Side-chain replacements in a minibinder against an antibiotic biosynthesis monooxygenase

The target was an antibiotic biosynthesis monooxygenase from Alphaproteobacteria, possibly a single domain of the protein.

Target sequence: MGIEPRSGPVIVTIEWLIREEDVVEFLKAMAERRRIRRRDGARHWTLLRDLTDPELWVERYDTPTWVEYVRQAQRITQADAEIADRVRALHKGPNPPVVHRMIERETATLPRGLPPQQSRQDGPGHPA

The binder was a helical miniprotein of 64 residues, with the starting sequence: MEEAYLLYRYFMENRDTITFSELKRITLAFLDIIENGPYEEETRKYFSEIAKKVLEVYEELERR

Backbone model:
Amino acid sequence: MGIEPRSGPVIVTIEWLIREEDVVEFLKAMAERRRIRRRDGARHWTLLRDLTDPELWVERYDTPTWVEYVRQAQRITQADAEIADRVRALHKGPNPPVVHRMIERETATLPRGLPPQQSRQDGPGHPA
Amino acid sequence: MEEAYLLYRYFMENRDTITFSELKRITLAFLDIIENGPYEEETRKYFSEIAKKVLEVYEELERR
């Protein structure tokens, strides 16, 4: 199945590297960023902190379709840009934060038919 | 940056025949400038206006 304009949901993750001394400022700015993204149609916005590297934070949200993601991202206001600049200024190092834009894929049960002869790992599963 | 301007030129020259895959690549380049770059307000605004044109083509592709 190819990707089309109405394909979705589109999941976006952004990897932020934040020094411990900046965490309070980062969380304040991210509260505003959450509000802006949700206003613009982002769903399921969450902020995650890595259990291994405490400087690594992941902002995650989704939109219903690719076109909706583009529409949200195209919107810019002066207030929105100021919040984005504040968060970006807290990010460590010279490189921009790593952004992944992904489309959800089904991991549902294999099509009904003959029983599988052997379980194969067609994609990575998460250990439970 | 220079790649983004070349991609915009390609978009303008090929708007009628552009594929979704090509449009997606172009869109991602523009979004990186708008969302993630430390670019001046004028540059971000310029690419935001370009993104509006790209959205029109996405809507056309949906109707095909």

The site centred on a helical stretch of the target bearing W66, V67, Y69, V70, R71, A73 and Q74. It was bordered by the N-terminal loop (M1 to R6), the strand residue R101, and the segment from I76 to D85. The binder faced it with its second and third helices. Nothing was measured in the laboratory: all structures and effects on binding were computational predictions. Each variant was made from the running best, initially the starting design.

1. Carrying F to Y at position 20, K to H at position 24 and K to R at position 52, the modelled complex appeared about as stable as the running best. The binder shifted, and Y20 kept only target P5 from a patch that had included I3, E4 and W66. H24 added target I3 and R52 settled against target Q74, while contacts with target A73 and I76 disappeared. Gains and losses may have cancelled, and the replacements were not kept.

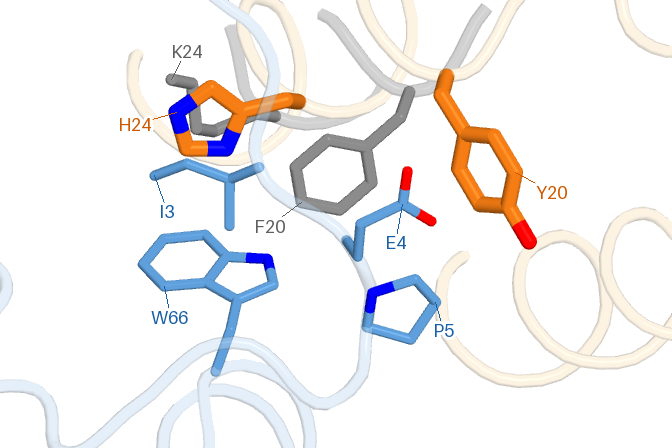
F to Y at position 20 and K to H at position 24 near target I3, E4, P5 and W66, with old side chains gray, new ones orange and target residues blue. These views use one predicted model apiece and draw its polar contacts as dashes; the text goes by what most predictions agree on, which may be fewer bonds.

2. The variant with F to G at position 20, L to P at position 31 and D to N at position 32 was predicted to bind worse. It could not be placed reliably. Glycine removed a ring from the target's N-terminal loop, proline probably disturbed the second helix, and asparagine lacked the charge that had paired with target R101. Any of these could have been responsible.

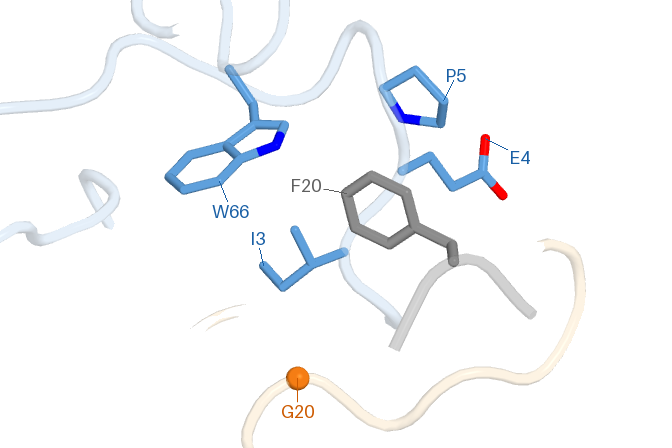
F to G at position 20, laid onto the earlier pose, with target I3, E4, P5 and W66.

3. With K to F at position 24, the variant was predicted to bind more strongly. The lysine in the second helix had rested on target W66 alone, whereas phenylalanine also reached M1 and I3. An aromatic ring plausibly suited this nonpolar cluster better than a flexible, charged chain. This became the running best.

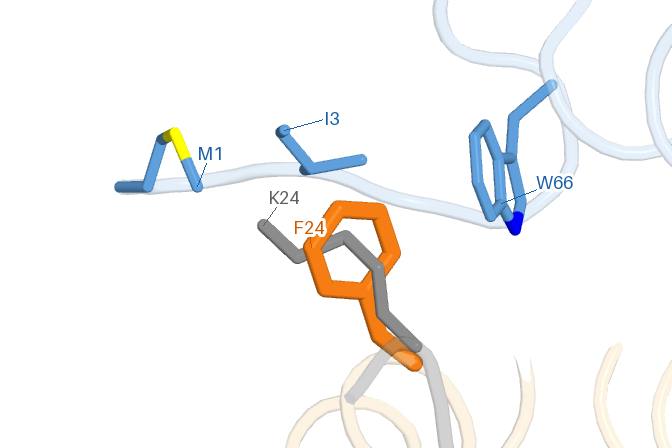
K to F at position 24, with target M1, I3 and W66.

4. After E to R at position 35, L to K at position 55 and E to V at position 62, predicted affinity fell sharply. No dependable binding arrangement emerged. E35 and E62 had formed salt bridges with target R101 and R6, and L55 had covered target V70, R71 and Q74. Removing two acids and adding two bases opposite these arginines may have caused repulsion.

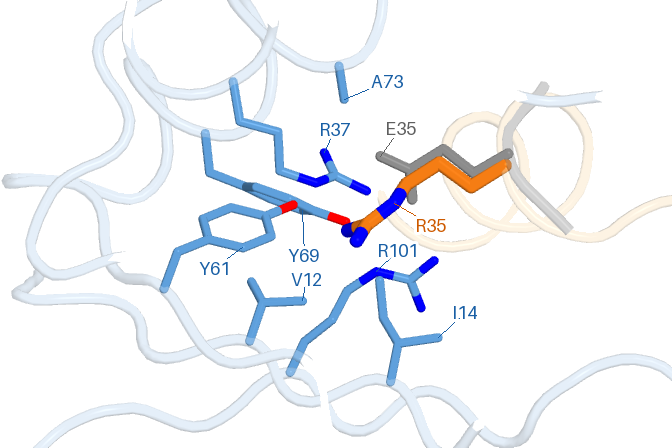
E to R at position 35, laid onto the earlier pose, with target residues including Y69, A73 and R101.

5. For modelled binding, F to Q at position 24 was detrimental. The ring's contacts with target M1, I3 and W66 gave way to an uncertain placement of the binder. This supported the inference that the cluster preferred a large nonpolar partner.

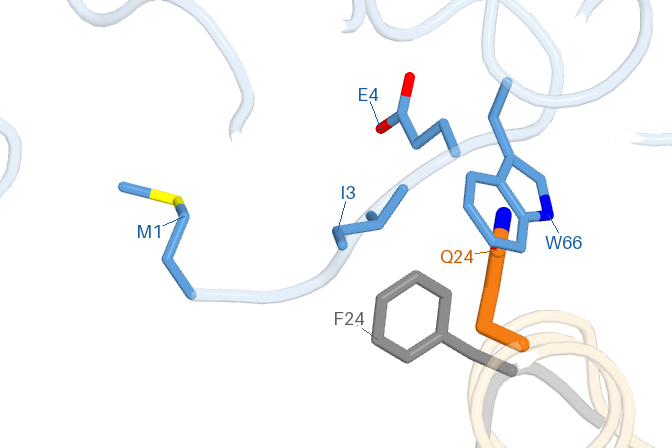
F to Q at position 24, with target M1, I3, E4 and W66.

6. The complex bearing A to E at position 51 was predicted to be looser than the running best. The alanine in the third helix had lain against target Q74, and the variant's position could not be established. A carboxylate was perhaps costly to bury against the target helix.

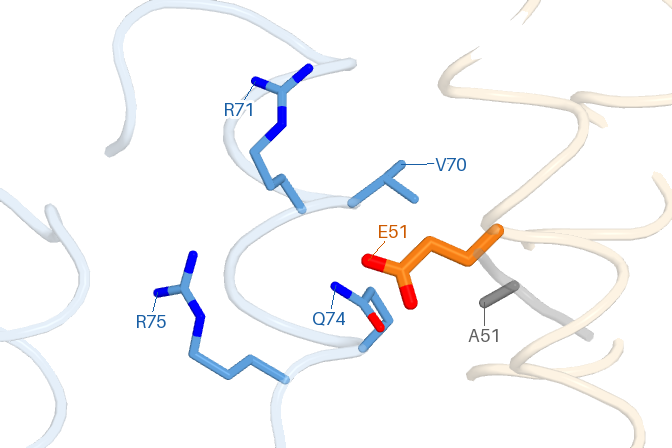
A to E at position 51, laid onto the earlier pose, with target V70, R71, Q74 and R75.

7. Carrying E to Q at position 35, A to I at position 51 and K to Q at position 52, the computed complex appeared far more stable. Q35 hydrogen-bonded to target R101, replacing a salt bridge there and a hydrogen bond to target Y69. I51 brought more nonpolar bulk against target Q74, which Q52 only grazed, and binder S48 gained a hydrogen bond to target Q78. No single replacement could be credited, and all three entered the running best.

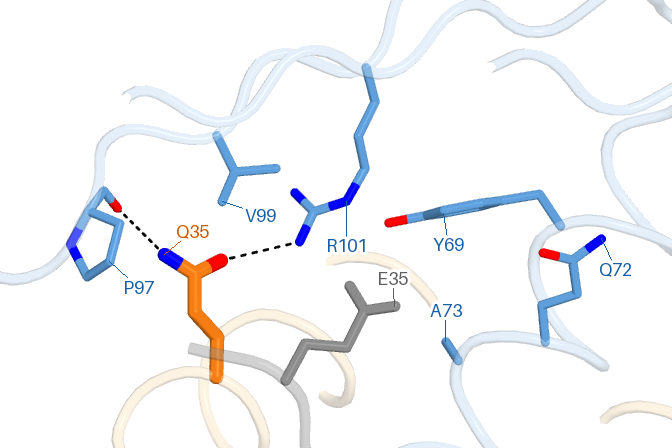
E to Q at position 35, with target residues including Y69, A73 and R101.

8. Set against the running best, Q to Y at position 35 was predicted to be much worse. Tyrosine lay against target A73 and I76 and hydrogen-bonded to the A73 backbone, but gave up the bond to target R101. The new contacts apparently did not repay that loss.

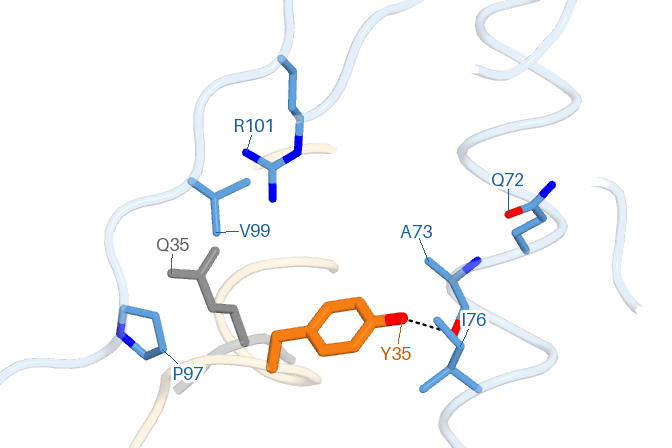
Q to Y at position 35, with target residues including A73, I76 and R101.

9. The variant with T to M at position 27 was expected to bind far less strongly. Both side chains met target W66 and V70, but binder F20 lost target I3 and E4. The longer methionine may have crowded the centre of the interface and displaced its edge.

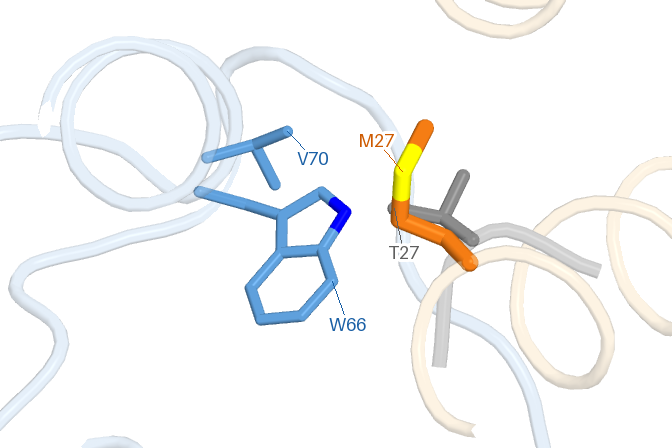
T to M at position 27, with target W66 and V70.

10. With R to F at position 44, computed affinity worsened greatly. The arginine in the third helix had lain along target T77 and A81. Phenylalanine met target I76 instead, and the binder moved. A rigid ring seemed a poor substitute for a long, flexible chain here.

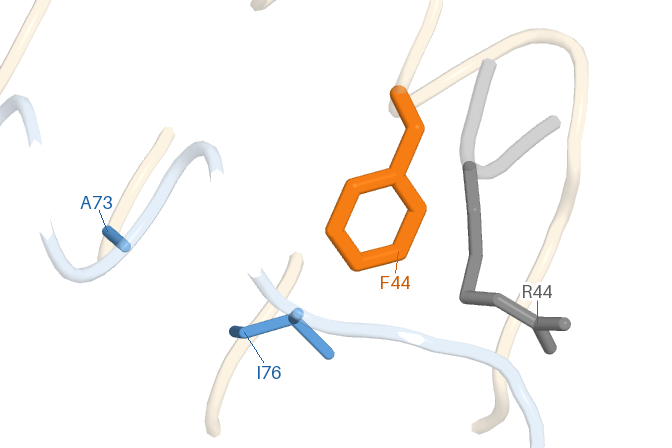
R to F at position 44, with the old binder laid onto the new pose, near target A73 and I76.

11. For predicted binding, Q to K at position 52 was about neutral. Lysine made firmer contact with target Q74, while binder S48 lost hydrogen bonds to target Q74 and Q78. Neither those bonds nor the glutamine therefore seemed essential, although Q52 was retained.

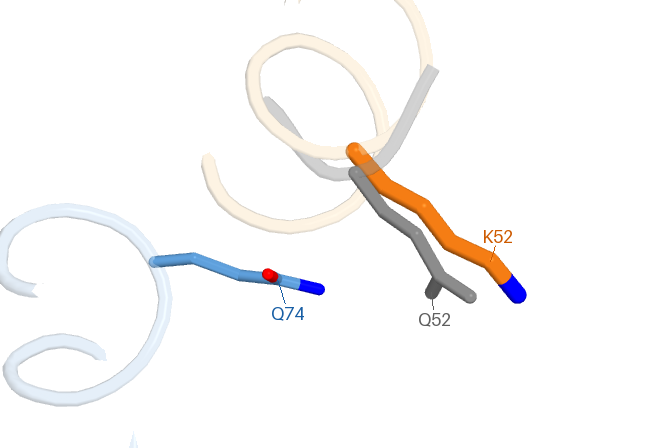
Q to K at position 52, with target Q74.

12. The complex bearing F to Y at position 20 was modelled as tighter, and it became the running best. Tyrosine kept target E4 and P5 but released I3, while binder I51 gained target V70 and A73. A hydroxyl may have suited this rim of the site, although the contacts offered no clear explanation. The same replacement had brought no net gain in the first variant, with different neighbours.

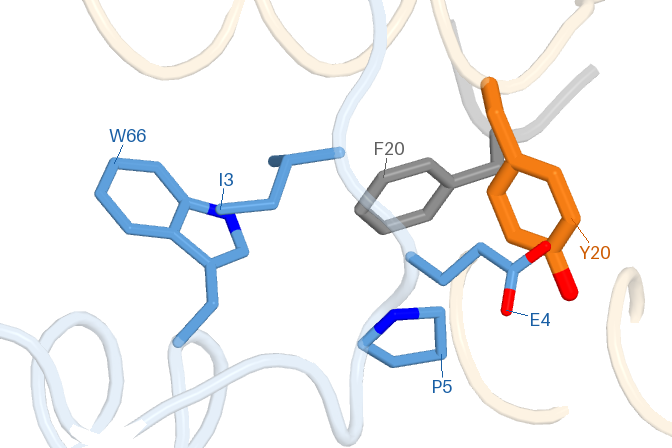
F to Y at position 20, with target I3, E4, P5 and W66.

13. Carrying L to F at position 31, Y to Q at position 39 and I to A at position 51, the predicted complex appeared much less stable. F31 extended from target Y69 to W66, V70 and R101, but binder T27 and L28 lost target V70 and R101, respectively. A51 no longer reached target V70, and Q39, in a loop previously without lasting contacts, merely brushed target R88. Crowding at position 31 and lost bulk at position 51 were both possible causes.

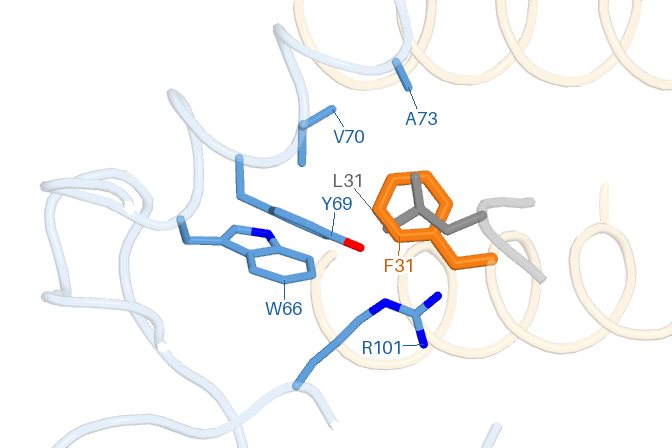
L to F at position 31, with target W66, Y69, V70, A73 and R101.

14. Tested on the newer running best, Q to Y at position 35 was predicted to be worse. The hydrogen bond to target R101 gave way to glancing contacts with residues such as target Y69, A73 and I76. The ring apparently found no settled place.

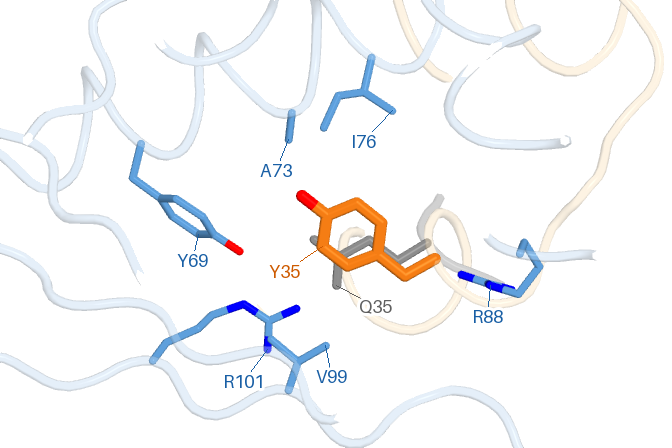
Q to Y at position 35, with target Y69, A73, I76, R88, V99 and R101.

15. The variant with L to F at position 31, Q to Y at position 35 and Y to M at position 58 was expected to bind much more weakly. F31 spread across the target helix, Y35 lost the bond to target R101, and M58 lost both target P5 and a hydrogen bond to target W66. Their separate contributions could not be resolved here.

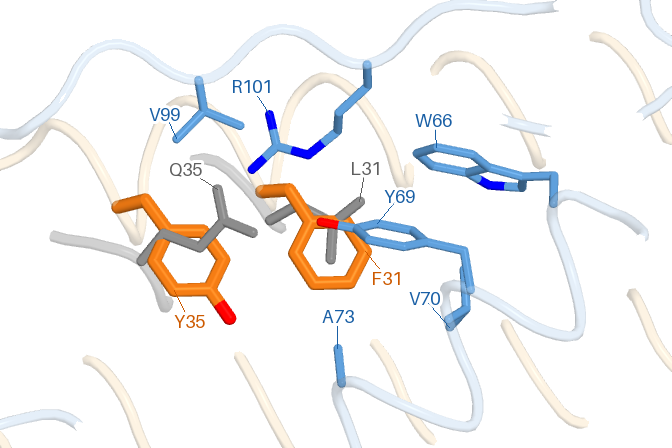
L to F at position 31 and Q to Y at position 35, with target W66, Y69, V70, A73, V99 and R101.

16. With Y to M at position 58 alone, predicted affinity dropped steeply. Methionine still touched target W66 and V67, but neither reached P5 nor hydrogen-bonded to W66. A new bond from binder T27 to target W66 did not compensate, suggesting that the tyrosine's shape and hydroxyl served as an anchor.

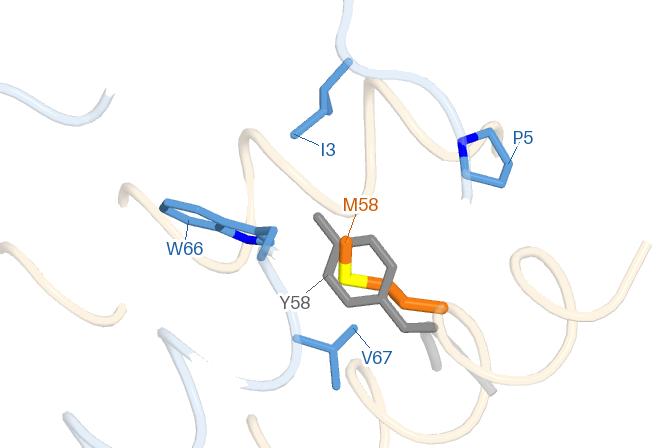
Y to M at position 58, with target I3, P5, W66 and V67.

17. For computed binding, R to V at position 44 was strongly detrimental. Arginine had spanned target I76 and A81, whereas valine made no persistent contact, and binder Q35 also lost its bond to target R101. Valine was probably too short, and is also a poorer helix former.

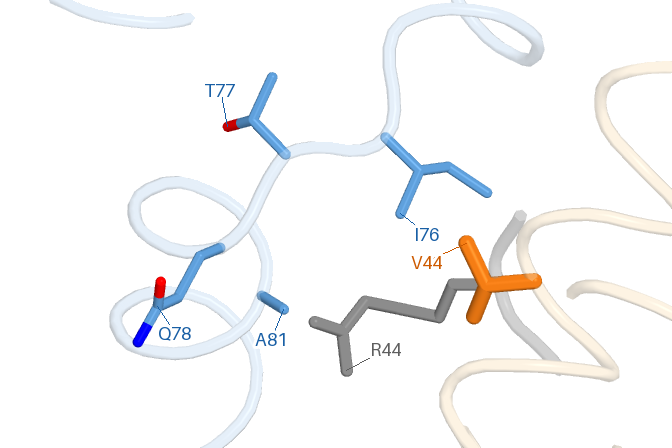
R to V at position 44, with target I76, T77, Q78 and A81.

18. The complex bearing Q to Y at position 35, S to K at position 48 and Y to M at position 58 was predicted to be far looser. K48 exchanged a hydrogen bond to the backbone of target Q74 for one to that of I76. Y35 bonded to the backbone of target A73 rather than to R101, and M58 touched target P5 and V70 but lacked the bond to W66. Since Y35 and M58 had each been unfavorable alone, the lysine could not be judged.

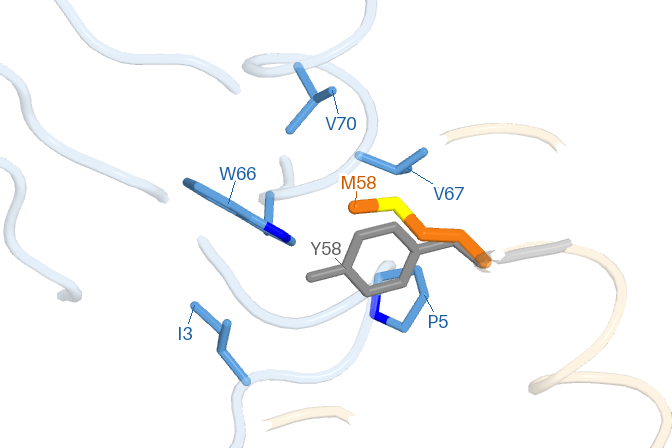
Y to M at position 58, with target I3, P5, W66, V67 and V70.

19. Carrying L to F at position 31 alone, the modelled complex appeared less stable than the running best. The ring added target W66, V70, A73 and R101 to the leucine's contact with Y69, but the salt bridge between binder D32 and target R101 broke. The extra bulk may have displaced the arginine.

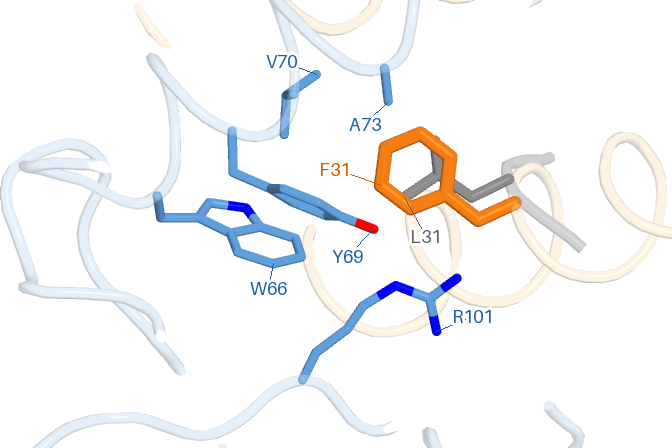
L to F at position 31, with target W66, Y69, V70, A73 and R101.

The best design overall was the twelfth variant, which combined Y20, F24, Q35, I51 and Q52. Its interface was modelled with confidence, and it was predicted to bind far better than the starting design.

Final sequence: MEEAYLLYRYFMENRDTITYSELFRITLAFLDIIQNGPYEEETRKYFSEIIQKVLEVYEELERR

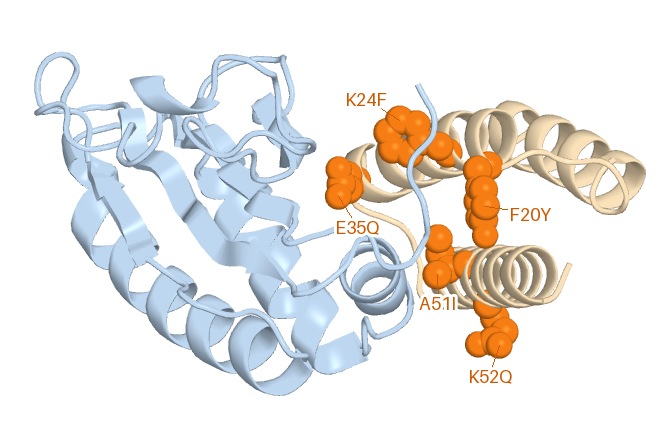
The final complex, with the target pale blue, the binder pale orange and side chains that differ from the start as orange spheres.

The predictions favored aromatic side chains around the target's N-terminal loop and W66: tyrosine at binder position 20, phenylalanine at 24 and a hydrogen-bonding tyrosine at 58. Against the target helix they favored threonine over methionine at 27 and leucine over phenylalanine at 31. Binder I51 and L55 covered target V70, although neither was assessed alone. Target R101 was engaged by binder D32 and Q35, and target R6 by binder E62. Position 44 favored a long arginine, while position 52 tolerated glutamine or lysine. The predictions argued against glutamine at 24, tyrosine at 35, glutamate at 51, methionine at 58, and phenylalanine or valine at 44. Additional contacts generally did not help when they cost a polar interaction with target R101 or W66.